Side-chain changes in a minibinder against a PqqD family protein

A tyrosine, with its broad ring and polar tip, stands out on the strands of our target, a PqqD family protein from Xanthomonadaceae. Around it lie leucines, valines and several acidic residues. What would you put against such a surface?

The target sequence: MTVTTQSVTLASKVVASDDVLMQAVGDEVVLLDLASERYFGLDPVGTRIWELLPEREDLAAIHLALCDEFAAEPSRIEQDLLSLVQTLSEAGLVKVA

The starting minibinder, 89 residues long: QSLRERLLEKAAKKFRELAENASSPNVRRLAREALEKVEKGENNRKIALIFAAIFGKSEEKQAKILRKGLEYVDGKISRKELAKFIKRQ

Predicted complex (target, then binder):
Amino acid sequence: MTVTTQSVTLASKVVASDDVLMQAVGDEVVLLDLASERYFGLDPVGTRIWELLPEREDLAAIHLALCDEFAAEPSRIEQDLLSLVQTLSEAGLVKVA
Amino acid sequence: QSLRERLLEKAAKKFRELAENASSPNVRRLAREALEKVEKGENNRKIALIFAAIFGKSEEKQAKILRKGLEYVDGKISRKELAKFIKRQ
């Protein structure tokens, strides 16, 4: 099969793109893409997802960590995790492998 | 209210605080220059980036980043040069 899919799954490995900086600015957390001069706001779950990217092997490991830290249902956490990673990938803020 | 507008409001507040209260005369002067650019509404995307980059840094690092950031706003250095400098701080 030669078709390349771009779906993000729990098996995906995700790293931050070069020159993207996370910064707490008052009560908000933002990603700063220095290459494009764009800003992306993160809520508390999104902030933890970003922090865990360099700490865990894949999204499955991140999902487990989030389930330990947040009271929401695991299926909802998974949905939010995959959705955010897809959005960040489309914005060029992460690389998905 | 957009994220950029919120960042610019916070930027104006922070630059005003530094202009009035920073211990270093260079930080006070640079913050005043940055505040003027925010108030004129010029290069706001670049100014918001500089503000975010100084957040949480020591006063010494703030001075270094402000100086380089203002050079970037004035077209004296490239975006890549600024990014490299900020990552070292």

Every structure and binding outcome here is a computer prediction, and none has been measured. We compare each candidate with the reference, the best design so far, which at first is the starting design. Changes are always in the binder.

1. Weaker or stronger: the binder with R79→E, in helix 5? The starting design has no reliable placement on the target, so we cannot say what R79 touches. Neither, by prediction, and the reference stays. The candidate is also unplaced, so no contacts tell us why reversing this charge matters so little.

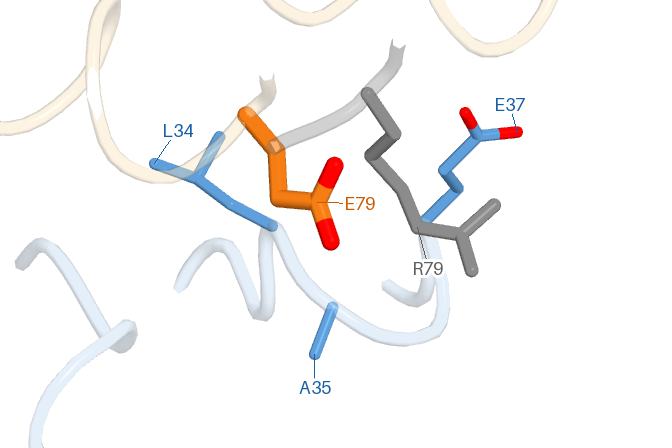
R79→E near target L34, A35 and E37, with the old side chain gray, the new one orange and target residues blue. The close-ups each come from a single predicted structure, whose polar contacts are dashed; a bond that most other predictions lack is treated as absent in the text.

2. Should R45→G/F55→D/K87→L be avoided? These positions lie in helix 3, a loop and helix 5, with no known partners in the reference. Yes, predicted binding drops. The complex remains uncertain, and we cannot divide the blame among the three changes.

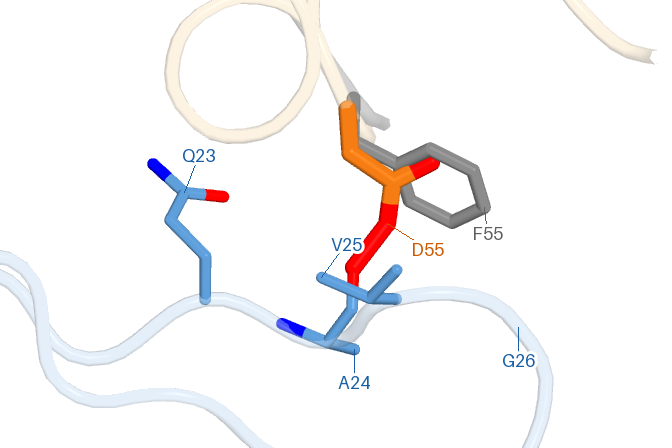
F55→D near target Q23, A24, V25 and G26.

3. Does L3→W, at a helix 1 leucine whose contacts are still undefined, make this binder stickier to the target? No, it is predicted to be less sticky. Tryptophan is much bulkier, but without a trustworthy arrangement of the two proteins, crowding is only a guess.

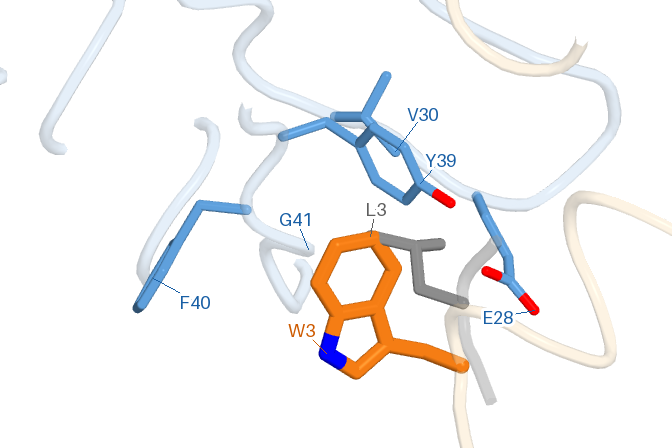
L3→W near target E28, V30, Y39, F40 and G41.

4. L7, a turn further along helix 1, likewise has no assignable partner. Should we consider L7→Y a downgrade from the reference? No, essentially a lateral move in predicted binding. The candidate still finds no definite position, and we keep the leucine.

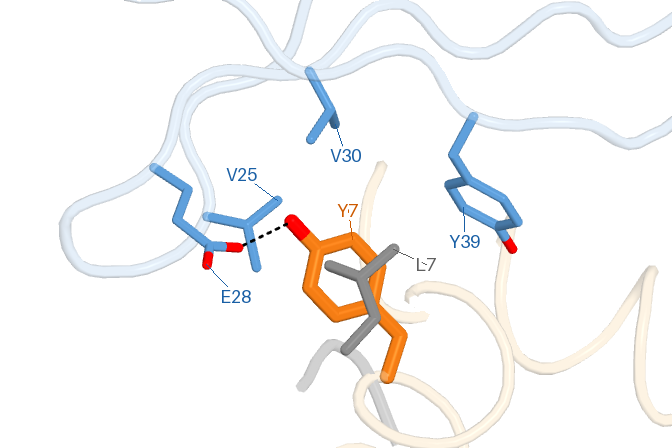
L7→Y near target V25, E28, V30 and Y39.

5. What happens to affinity when F55→E replaces the loop phenylalanine, whose contacts we cannot assign? Predicted affinity rises, and this candidate becomes the reference. The binder now has a credible placement, in which E55 just grazes target Q23. So faint a contact hardly explains the gain; perhaps a polar residue suits this loop better than an oily ring. Aspartate here belonged to a weaker candidate, but two other changes came with it.

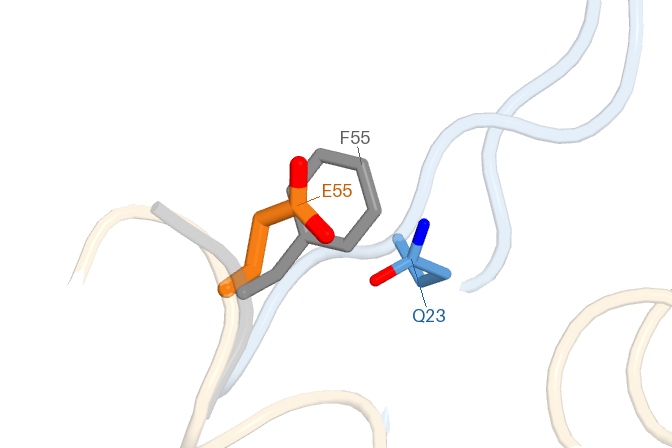
F55→E near target Q23, with the two designs overlaid.

6. Weaker or stronger: the binder with L82→F, at a helix 5 leucine that makes no consistent contact with the target? Stronger, by prediction, and we carry it forward. F82 rests against target L34, while binder L49 picks up target E37. The larger ring probably reaches a nonpolar surface that leucine falls short of.

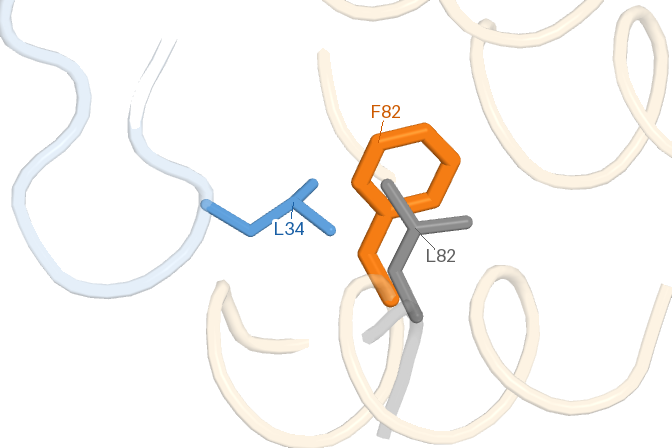
L82→F near target L34.

7. Should R4→F/L49→A/R79→M be avoided? In helix 1, R4 lies against target Y39, and in helix 3, L49 meets target L32, L34 and E37. R79 touches target L34, A35 and E37 and hydrogen-bonds to the A35 backbone. No, the combination boosts predicted binding, and all three changes enter the reference. F4 keeps Y39, A49 only brushes target L21, L32 and L34, and M79 keeps its packing with L34 and A35. Elsewhere, binder K46 forms a salt bridge with target E37, and binder A48 and A83 meet target L32 and D19, respectively. Binder F82, A83 and I86 all leave L34. A smaller residue at 49 may let helix 3 settle more comfortably, but no single change can claim the credit.

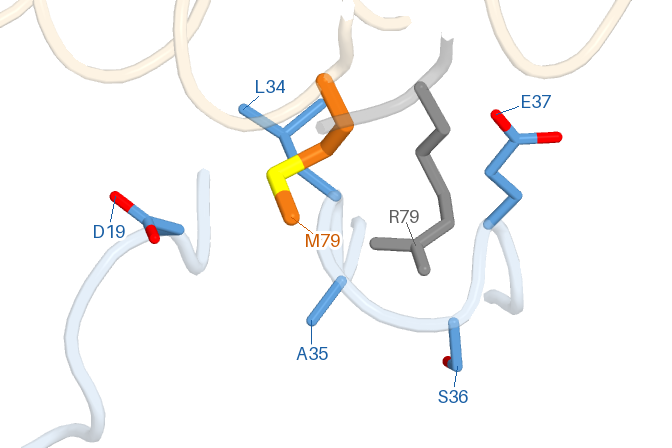
R79→M near target D19, L34, A35, S36 and E37.

8. A53, in helix 3, makes only glancing contact with target L21. Does A53→L make the binder stickier? Yes, it is predicted to be stickier, and L53 joins the reference. The leucine nestles against target Q23 and L32, and the binder repositions. Its L3 trades target V25 and E28 for Y39 and F40, and its L7 trades target Q23 for Y39. Leucine plausibly fills a space that alanine leaves open, favoring an arrangement that gathers helix 1 around the tyrosine.

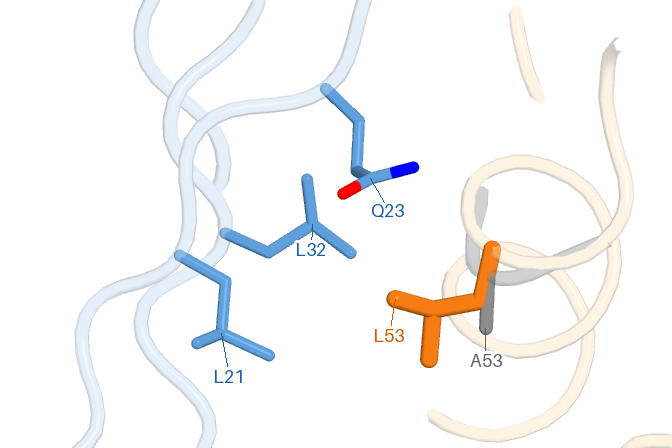
A53→L near target L21, Q23 and L32, with the two designs overlaid.

9. I86, in helix 5, leans on target L21. Is I86→V a downgrade from the reference? Yes, a large downgrade in predicted binding. V86 has no lasting target contact, and the binder moves: its L3 leaves target Y39 and F40 for V25, and its L7 leaves Y39 for target Q23 and V30. Valine is just one carbon smaller, which suggests that reaching L21 helps hold the whole binder in position.

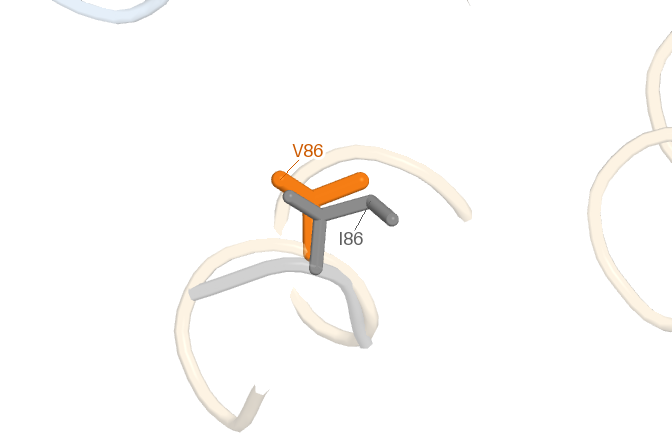
I86→V, with the two designs overlaid and no target residue near enough to draw.

10. What happens to affinity with M79→I, given that the methionine lies along target D19, L34 and A35? Predicted affinity falls. Isoleucine touches the same residues, so the contacts do not explain the loss. Possibly a side chain branched near the backbone fits this loop surface less well than flexible methionine.

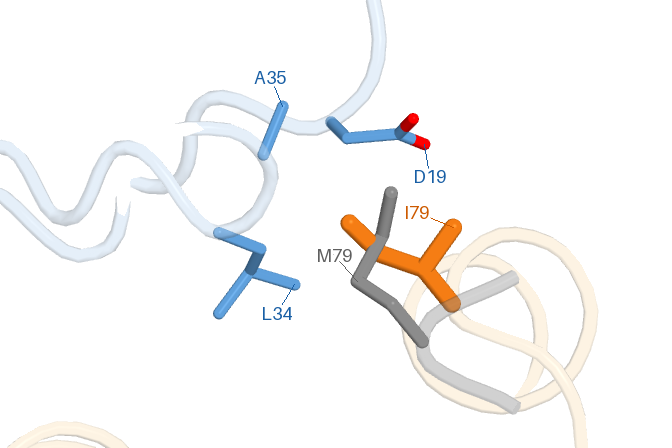
M79→I near target D19, L34 and A35.

11. Weaker or stronger: the binder with L53→W, which enlarges the residue touching target Q23 and L32? Far weaker, by prediction. The binder can no longer be placed with confidence. Since leucine outperforms both alanine and tryptophan, we may infer a space of limited size that the double ring overfills.

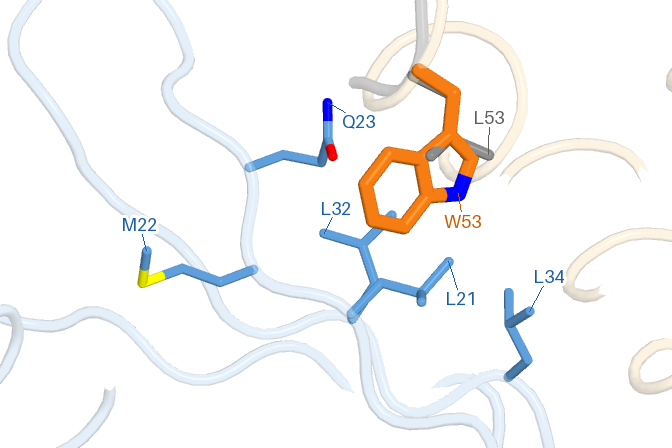
L53→W near target L21, M22, Q23, L32 and L34, with the two designs overlaid.

12. Should L7→P be avoided, now that this leucine sits against target V25 and Y39? Yes, predicted binding drops sharply, and no dependable complex emerges. Proline lacks the backbone hydrogen that a helix uses for bonding, so it probably distorts helix 1 as well as removing the leucine's packing.

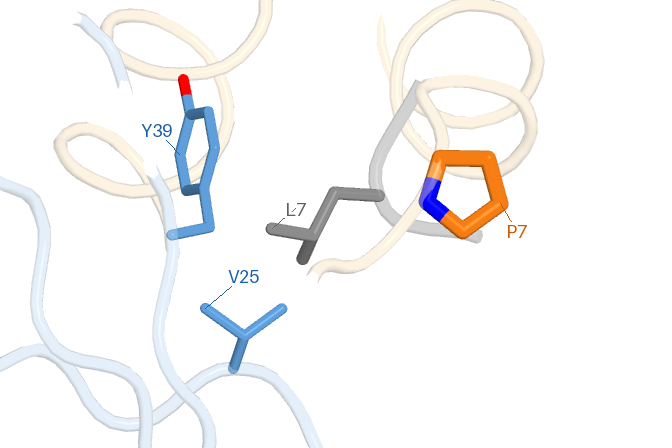
L7→P near target V25 and Y39, with the two designs overlaid.

13. Does L3→F/R45→K/A49→R make the binder stickier? L3 touches target V30, Y39 and F40. R45 lies against target E37 and hydrogen-bonds to its backbone, and both R45 and A49 make backbone hydrogen bonds to Y39. No, the candidate is predicted to be less sticky. F3 keeps V30 but exchanges Y39 and F40 for target E28 and G41. K45 loses the hydrogen bond to E37 while keeping the other contacts. R49 keeps its bond to Y39, adds packing there, and hydrogen-bonds to the backbone of target D33 and S36. Among other shifts, binder K10 gains a salt bridge with target D27, binder K46 loses its bridge with E37, and binder L53 leaves target Q23. The new contacts apparently fail to repay the lost ones, though we cannot single out one change.

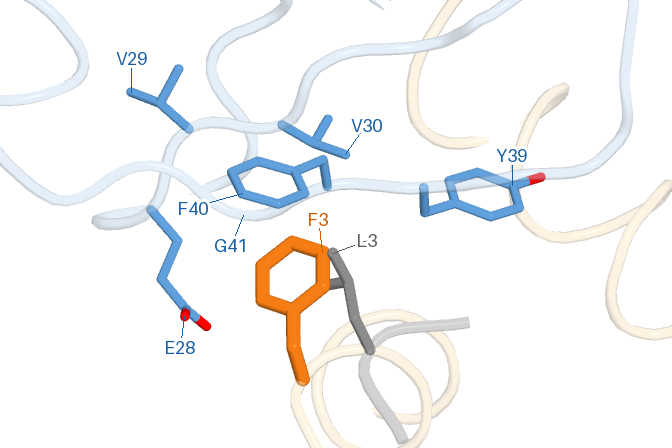
L3→F near target E28, V29, V30, Y39, F40 and G41.

14. Return to M79, beside target D19, L34 and A35. Should we count M79→W as a downgrade? Yes, a steep one in predicted binding. W79 keeps those partners and binder L7 gains target V30, but the salt bridge from binder K80 to D19 disappears. The bulky ring may disturb that neighboring pair. Taken with isoleucine, this suggests that shape matters here beyond simply being nonpolar.

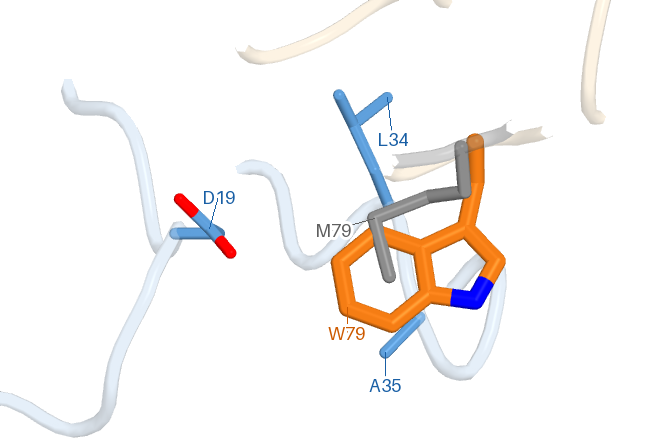
M79→W near target D19, L34 and A35.

15. What happens to affinity when R45→E replaces the arginine that engages target E37 and Y39? Predicted affinity falls a long way. E45 touches Y39, but the hydrogen bonds and the E37 contact are gone. The binder shifts, its L3 sliding from target Y39 and F40 to V25, E28 and G41, and its L7 also losing Y39. Glutamate cannot donate arginine's side-chain hydrogen bond, which lysine also failed to keep, and it is probably repelled by E37.

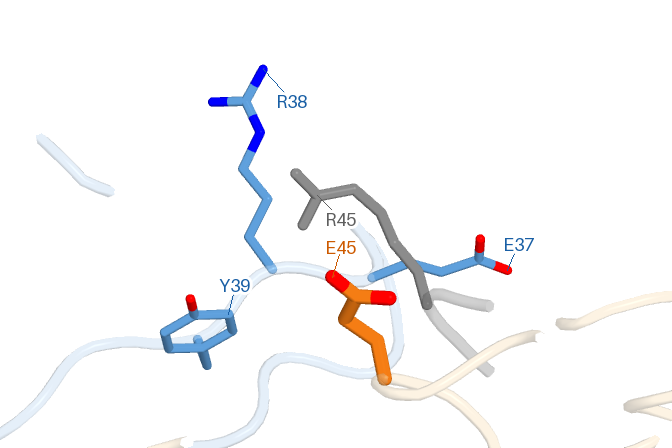
R45→E near target E37, R38 and Y39.

16. Weaker or stronger: the binder with L7→A, at the leucine lying against target V25 and Y39? Much weaker, by prediction, with no reliable placement left. Alanine suits helices well, so the likely cause is the missing nonpolar bulk, which may also account for part of proline's effect. The large tyrosine was neutral here, although in a design that was itself unplaced.

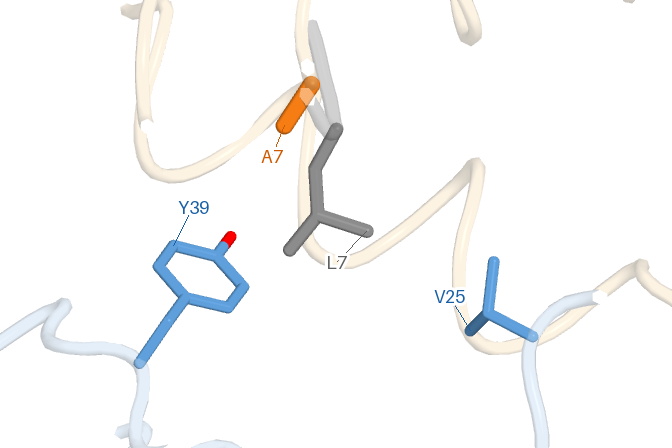
L7→A near target V25 and Y39, with the two designs overlaid.

The best design overall is candidate 8, which carries R4→F/L49→A/A53→L/F55→E/R79→M/L82→F. It is predicted to bind far better than the start, through a confidently modelled interface.

Its sequence: QSLFERLLEKAAKKFRELAENASSPNVRRLAREALEKVEKGENNRKIAAIFALIEGKSEEKQAKILRKGLEYVDGKISMKEFAKFIKRQ

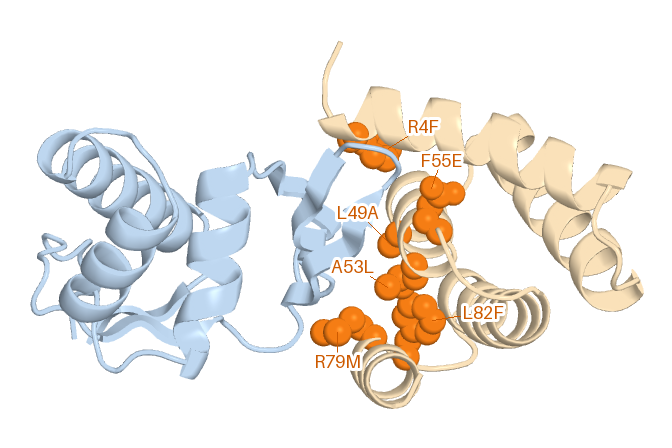
The whole final complex, with the target pale blue, the binder pale orange and the side chains that differ from the start as orange spheres.

So what does this target want from a binder? The predictions favor nonpolar cover for target Y39, supplied by binder L3, F4, L7 and A48, along with backbone hydrogen bonds from binder positions 45 and 49. They favor well-fitted side chains on the neighboring surface: leucine at 53 for target Q23 and L32, isoleucine at 86 for target L21, and flexible methionine at 79 for target L34 and A35. Binder E55, which ends up against target V25, and F82 each help when introduced, though F82 keeps no steady contact in the best design.

Around this patch, the predictions favor positive charges facing the target's acids: binder R6 and K10 at target E28, R45 and K46 at target E37, and K80 and K87 at target D19. They argue against shrinking binder positions 7 or 86, proline at 7, glutamate at 45, isoleucine at 79, and tryptophan at 3, 53 or 79.